The target is the secondary thiamine-phosphate synthase enzyme from Candidatus Desantisbacteria.

Target sequence: MYSTLSVSTHKKEELVEVTDLVEKIVVEANIENGICIVYAPHTTCGLIINENADPTVCKDIISGLNKFLPHDALREFMHAEGNSPAHIKASLVGQYQVLLIENAKIVLGTWQGIFLAEFDGPRERKVLVKVIKE

Starting nanobody, numbered sequentially along the chain: QVQLQESGGGLVQAGGSLRLSCAASGTIASIDVNGWYRQAPGKERELVAGIDKNGIRLYADSVKSRFTISRDNAKNTVYLQMNSLKPEDTAVYYCAAYFRGGGTKEYWGQGTQVTVSS

Predicted complex (target, then binder):
């Protein structure tokens, strides 16, 4: 059984933090130890764990990825929809994360948050969350 | 200190709709997560729907596509639009607010009865 988060994205590219609701799902599961899997069942967005304390980090991640692969890159890609940069960026960051559960809480470092990385927005996105008891 | 007040409960026929409201009052900081829970007689309280400050939404499988949670940040009010109601939705519905930062706290409303007749 898994829970589904509904995420509305509003920009072509952005990082949207999902940490609070993932934590709520884990707390409601009420397991002492285990693992939490978060999964974005999409081909043009992904999931990352990175800093949530300084919002400029998320802005820099998007800017940095665009220096190597702009979202409006040249049309020499073969994909008919013209969104190959989004597919590639999603593949580079990946569509899932695995987190440890200890003391009925997700184990995250002080600065860590969980983010949906949108590369082809605006869109309605799903993030699936599964909790597995140890 | 946060006070939560639910409204909008009542008696409705199966297939009907209700809209629940939860207003936060008193001294209020930014609420990180709002939730609607329900408890039917003899059953455990269950999470029905949640919404965070970014508008990310979560629904129990039993209410997905029939219920919609929304939040008016200016009024610190959360809504639960309940469509296509079934007798199985009969329960006391509770609003909850969660603050994740420093000294994590949960606040609960008094509950509002929703009764769905066949």
């Amino acid at each position: 059984m898994y829970s589904t988060l509904s995420v509305s994205t509003h920009k072509k590219e952005e990082l949207v933090e999902v940490t609070d609701l993932v934590e709520k799902i884990v707390v409601e599961a009420n397991i002492e130890n285990g693992i939490c899997i978060v999964y974005a069942p999409h081909t043009t967005c992904g999931l990352i764990i990175n800093e949530n304390a300084d919002p400029t980090v998320c802005k820099d991640i998007i800017s940095g990825l665009n220096k190597f692969l702009p979202h409006d890159a040249l049309r020499e890609f073969m994909h008919a929809e013209g969104n190959s940069p989004a597919h590639i960026k999603a593949s580079l960051v990946g569509q899932y994360q695995v987190l440890l559960i200890e003391n009925a809480k997700i184990v995250l470092g002080t600065w860590q948050g969980i983010f949906l990385a949108e590369f082809d927005g605006p869109r309605e996105r799903k993030v699936l969350v599964k909790v597995i008891k140890e | 200190q946060v006070q939560l007040q639910e409204s909008g409960g009542g008696l409705v026929q199966a297939g009907g709709s209700l809209r629940l409201s939860c207003a936060a009052s008193g001294t209020i900081a930014s609420i990180d997560v709002n939730g609607w829970y329900r408890q039917a007689p003899g059953k455990e309280r269950e999470l029905v729907a949640g919404i965070d400050k970014n508008g990310i939404r979560l629904y129990a499988d039993s209410v997905k596509s029939r219920f919609t949670i929304s939040r008016d940040n200016a009024k610190n009010t959360v809504y639960l639009q309940m469509n296509s109601l079934k007798p199985e939705d009969t329960a006391v519905y509770y609003c909850a607010a969660y603050f994740r930062g420093g000294g994590t706290k949960e606040y609960w409303g008094q509950g509002t009865q929703v009764t769905v007749s066949s």

All structures and binding changes here are computed predictions, not laboratory measurements.

## Variant 1: D52V, R57I, R100Y

Together, D52V, R57I and R100Y are predicted to make the nanobody bind far worse than the starting design, which remains the template for further edits. In that template, D52 of CDR2 rests against target L21, R57 forms a salt bridge with target E124, and R100 of CDR3 pairs with target D20 and E23. Losing both arginines may be costly, but the variant cannot be placed reliably on the target, so the cause is uncertain.

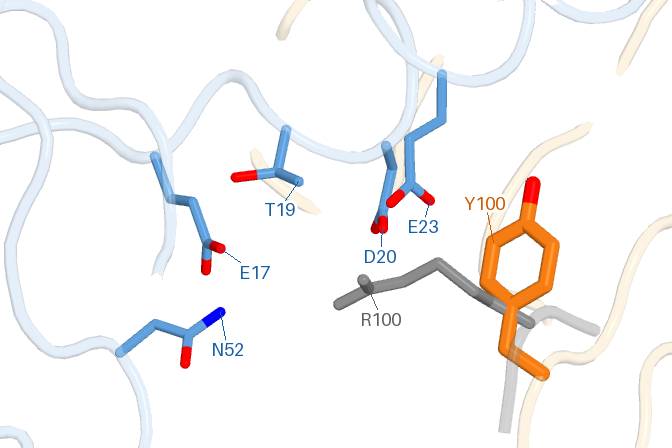
R100Y overlaid on the template's pose near target D20 and E23, with the old side chain gray, the new one orange and target residues blue. These views use one predicted model apiece and draw its polar contacts as dashes; the text follows the consensus of the predictions, so the two can differ.

## Variant 2: N54K

If N54K is introduced, binding is expected to weaken. N54 in CDR2 hydrogen-bonds to the backbone of target E17, whereas lysine only grazes that residue. Neighboring binder K53 also loses its salt bridge to target D20. A short amide seems to fit better here than a long, charged side chain, and N54 stays.

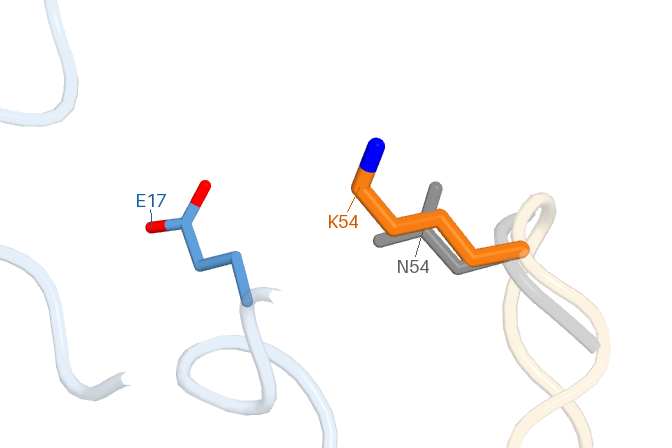
N54K beside target E17.

## Variant 3: D52N, K53R, E106S

The combination of D52N, K53R and E106S sharply reduces predicted binding. Binder N52 gains a hydrogen bond to target D20, but two salt bridges disappear: K53 to target D20, and E106 of CDR3 to target K24. Binder N54 also loses its backbone bond. These losses plausibly outweigh the gain, though no single edit can be blamed, and none is kept.

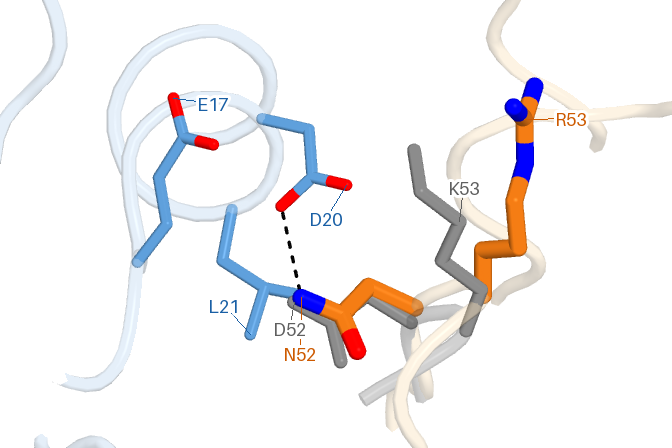
D52N and K53R with target E17, D20 and L21.

## Variant 4: D32N

Once D32N is made, the binder is predicted to grip the target more tightly than the template does. D32 in CDR1 puts a negative charge close to target D20. Asparagine is similar in size but neutral, and it hydrogen-bonds to that aspartate, probably turning a repulsion into an attraction. This variant becomes the template.

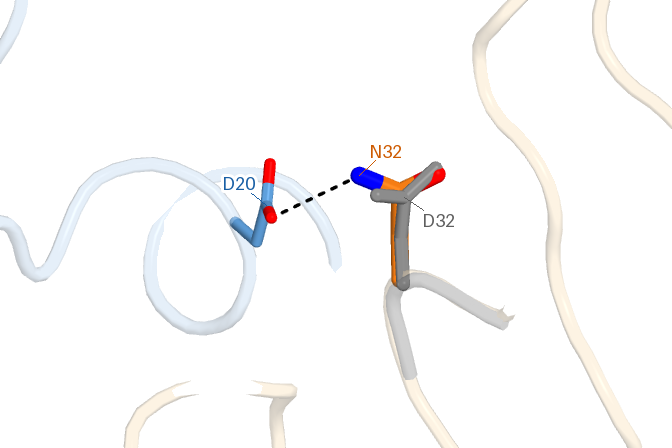
D32N beside target D20.

## Variant 5: I56V

With I56V, the computed affinity rises. I56 in CDR2 sits against a hydrophobic patch formed by target L5, V7, V16, V18 and L21. Valine, one carbon smaller, touches all of these except V16. It may fit more comfortably, although the contacts alone do not explain the gain. The template takes on V56.

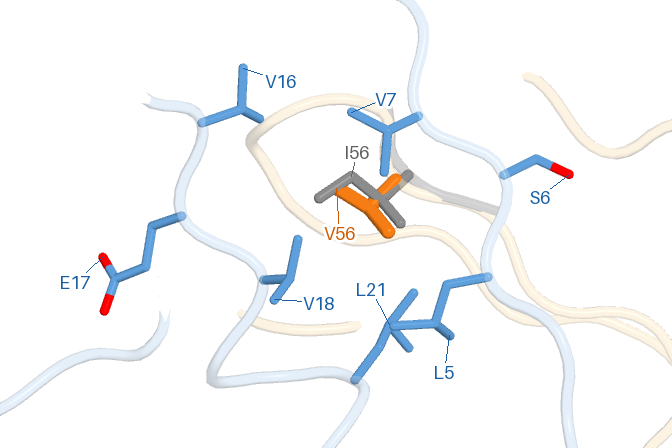
I56V among target L5, V7, V16, V18 and L21.

## Variant 6: N32A, Y98W, G102P

With N32A, Y98W and G102P introduced, modelled affinity climbs. In CDR3, Y98 has no consistent contact, while the larger tryptophan lies against E23 and K24 on the target helix. Binder A32 gives up the hydrogen bond to target D20 but still touches it, and position 102 makes no lasting contact before or after. The tryptophan's added surface is a plausible cause, but it is not tested alone. All three edits enter the template.

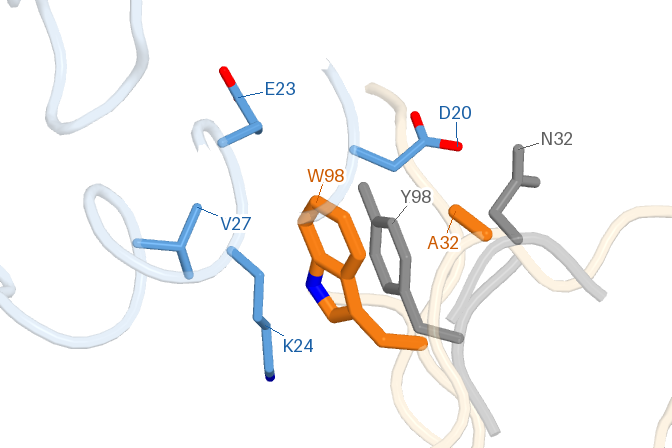
Y98W and N32A with target D20, E23, K24 and V27.

## Variant 7: V56D

V56D is predicted to make the nanobody bind worse. Valine contacts target L5, V7, V18 and L21, of which aspartate retains only V7. A carboxylate likely pays to shed its water here and finds no polar side chain in the patch to compensate. The template keeps valine.

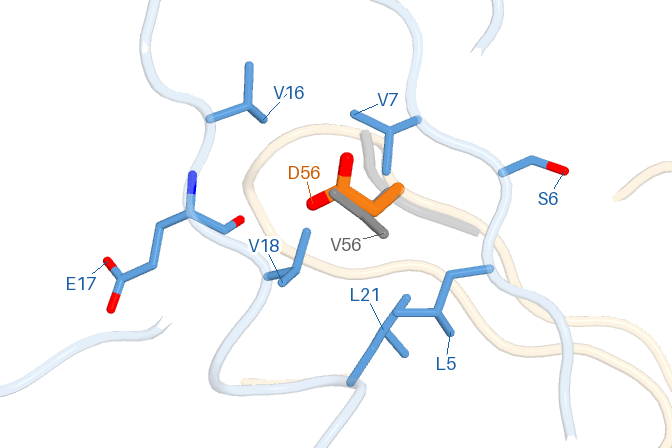
V56D facing target L5, V7, V18 and L21.

## Variant 8: R100K

If R100K is introduced, predicted binding stays about the same. Arginine lies against target D20 and E23 and forms a salt bridge with D20. Lysine forms salt bridges with both, which suggests that either positive side chain can serve this acidic stretch of helix. R100 is retained.

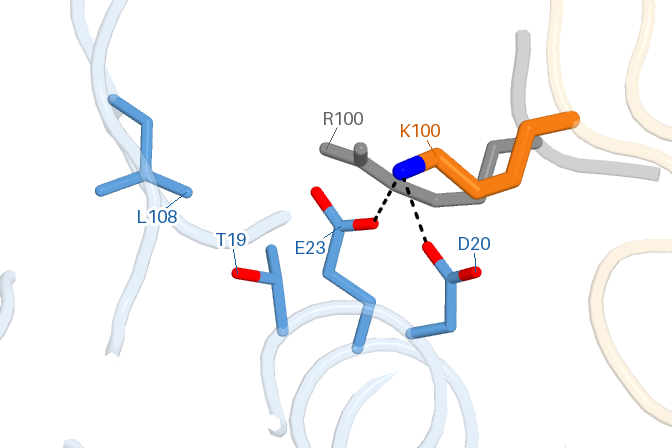
R100K near target D20 and E23.

## Variant 9: V33I, G50Y, L58F

In this binder, V33I, G50Y and L58F together reduce modelled binding. I33 keeps valine's partners, Y50 in CDR2 reaches target L21 and K24, and F58 exchanges target L21 and I25 for S3. Meanwhile, framework Y37 loses its hydrogen bonds to target K24 and E28. The added bulk may disturb the fit along the helix, and the edits are dropped.

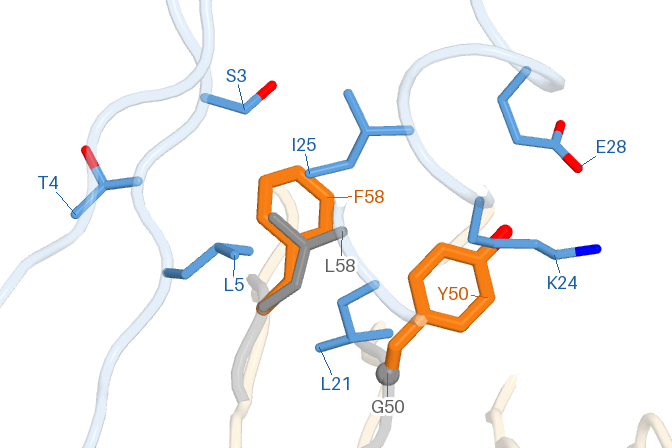
L58F and G50Y with target S3, L5, L21, K24 and I25.

## Variant 10: G101R

Once G101R is made, the binder is expected to hold the target about as tightly as the template does. This CDR3 glycine only brushes target K105, and arginine makes similarly marginal contact with target T110. The position appears too peripheral for the new charge to matter, so the template is unchanged.

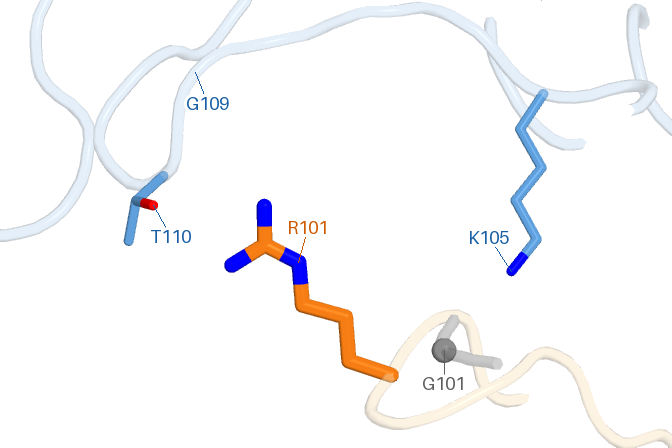
G101R near target K105, G109 and T110.

## Variant 11: V56Y

With V56Y, predicted affinity falls steeply. Tyrosine touches target V7 and V16 but loses L5, V18 and L21. Nearby, binder N54 and R57 lose their hydrogen bonds to target E17 and S8, respectively. Despite some new contacts elsewhere, the ring seems too large for the patch and probably displaces CDR2. V56 stays.

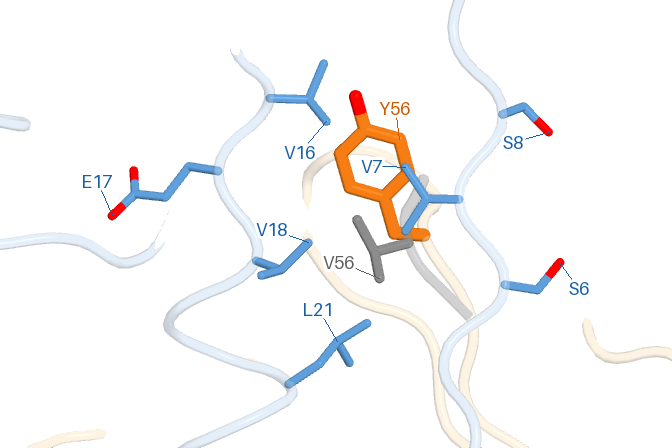
V56Y among target V7, V16, V18 and L21.

## Variant 12: L58F

With L58F introduced alone, computed affinity holds steady. At this CDR2 position, phenylalanine keeps target L5 and I25 while trading L21 for S3, so either hydrophobic side chain appears adequate. The loss in variant 9 therefore more likely involves V33I, G50Y or the combination. The template keeps leucine.

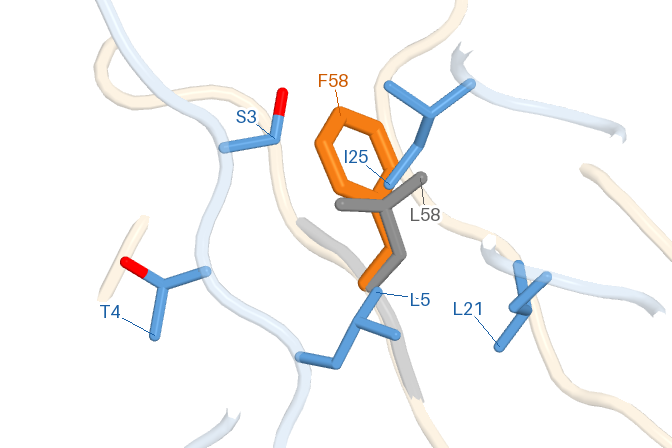
L58F with target S3, L5, L21 and I25.

## Variant 13: R57L

R57L makes no appreciable difference to predicted binding. Leucine gives up the hydrogen bond to target S8 and the salt bridge to target E124, but the backbone-to-backbone hydrogen bond with S6 on the target strand survives. The arginine's side-chain contacts thus look dispensable, which cautions against blaming variant 1 on their loss alone. The edit is not carried forward.

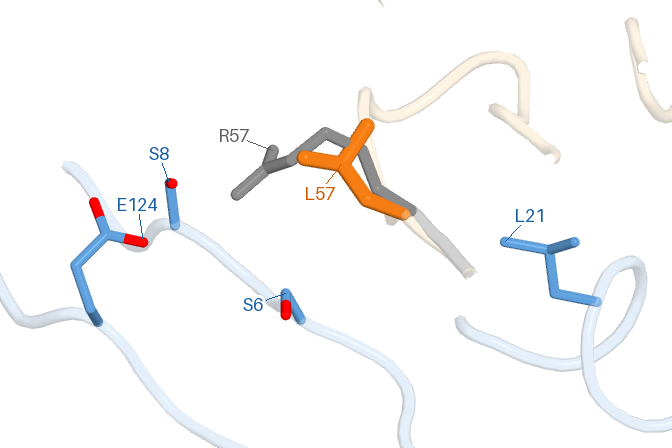
R57L beside target S6, S8 and E124.

## Variant 14: A32H, R57N, W98N

If A32H, R57N and W98N are introduced, binding is predicted to weaken greatly. H32 scarcely meets target D20, N57 keeps only the backbone bond to target S6, and N98 replaces broad contact with target E23 and K24 by a hydrogen bond to K24. Since position 57 tolerates leucine, the other two edits are likelier causes, though neither is isolated. The template stands.

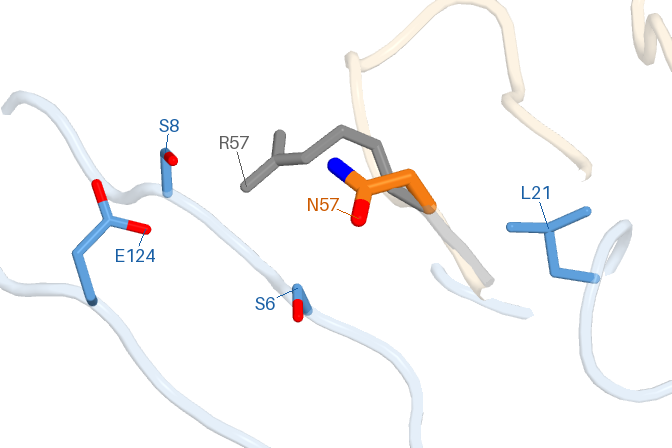
R57N beside target S6, S8 and E124.

## Variant 15: A32L, V33A, N54I

Combining A32L, V33A and N54I severely reduces expected binding. In the template, A32 touches target D20, V33 nestles against target D20, L21 and K24, and N54 bonds to the backbone of target E17. Crowding, lost packing and a lost hydrogen bond could each contribute, but no dependable bound structure emerges to tell them apart. None of the edits is adopted.

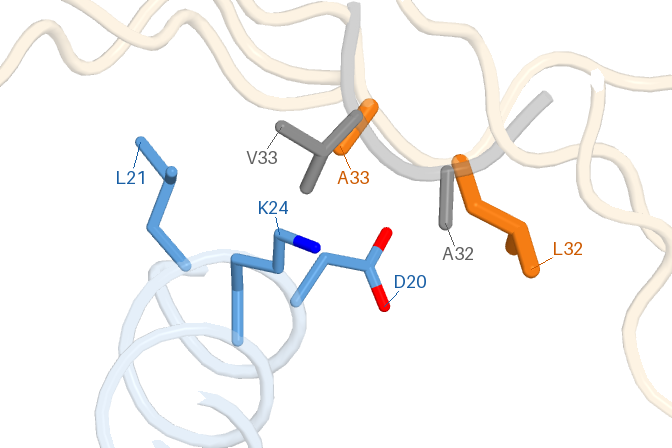
V33A and A32L overlaid on the template's pose near target D20, L21 and K24.

## Variant 16: V33R

Once V33R is made, the binder is predicted to grip far more loosely than the template does. The CDR1 valine sits directly against target D20, L21 and K24. Arginine is probably too long for that space and would bring its charge close to K24. This remains an inference, as the variant has no trustworthy placement, and V33 stays.

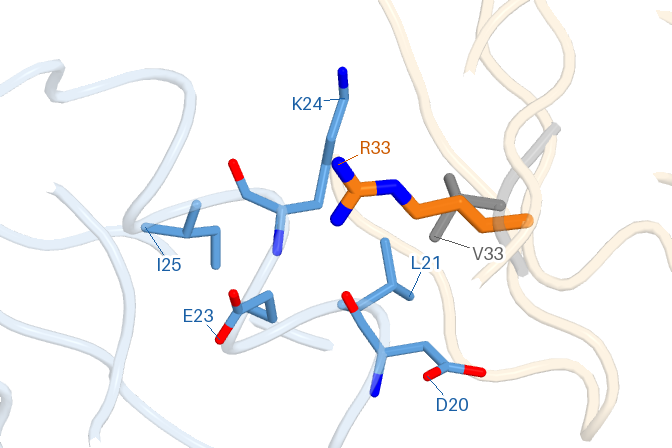
V33R overlaid on the template's pose near target D20, L21 and K24.

## What the predictions favor

The best design is variant 6, which carries D32A, I56V, Y98W and G102P relative to the start. It is predicted to bind far better than the starting nanobody, and its interface is modelled with confidence.

Final sequence: QVQLQESGGGLVQAGGSLRLSCAASGTIASIAVNGWYRQAPGKERELVAGIDKNGVRLYADSVKSRFTISRDNAKNTVYLQMNSLKPEDTAVYYCAAWFRGPGTKEYWGQGTQVTVSS

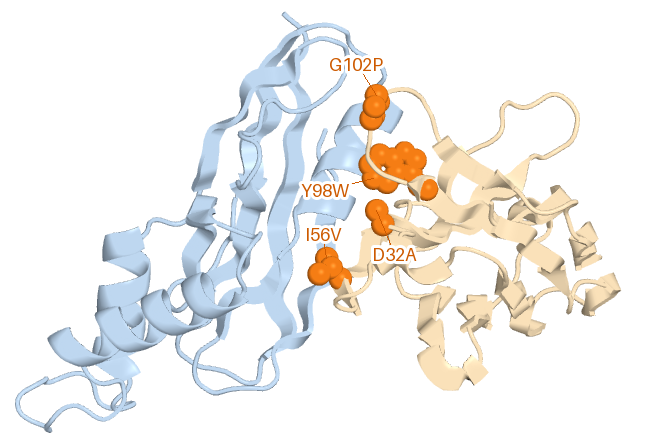
The final complex, with the target pale blue, the binder pale orange and side chains that differ from the start as orange spheres.

On the hydrophobic patch between the target's strands and helix, the predictions favor a small nonpolar residue at binder position 56, with valine the best tried, and leucine or phenylalanine at 58. Binder N54 and the main chain at 57 hydrogen-bond to the target backbone, while the side chain at 57 can be arginine or leucine.

Along the helix, they favor a small neutral residue at binder position 32, a compact hydrophobic one at 33, and a positive charge at 100 facing target D20 and E23. Binder W98, Y37 and E106 surround target K24 with packing, a hydrogen bond and a salt bridge, though their separate contributions are untested.

The changes to avoid are an acid at binder position 32, aspartate or tyrosine at 56, arginine at 33 and lysine at 54. Combinations that add bulk at several interface positions or strip salt bridges from the helix are also predicted to fare poorly.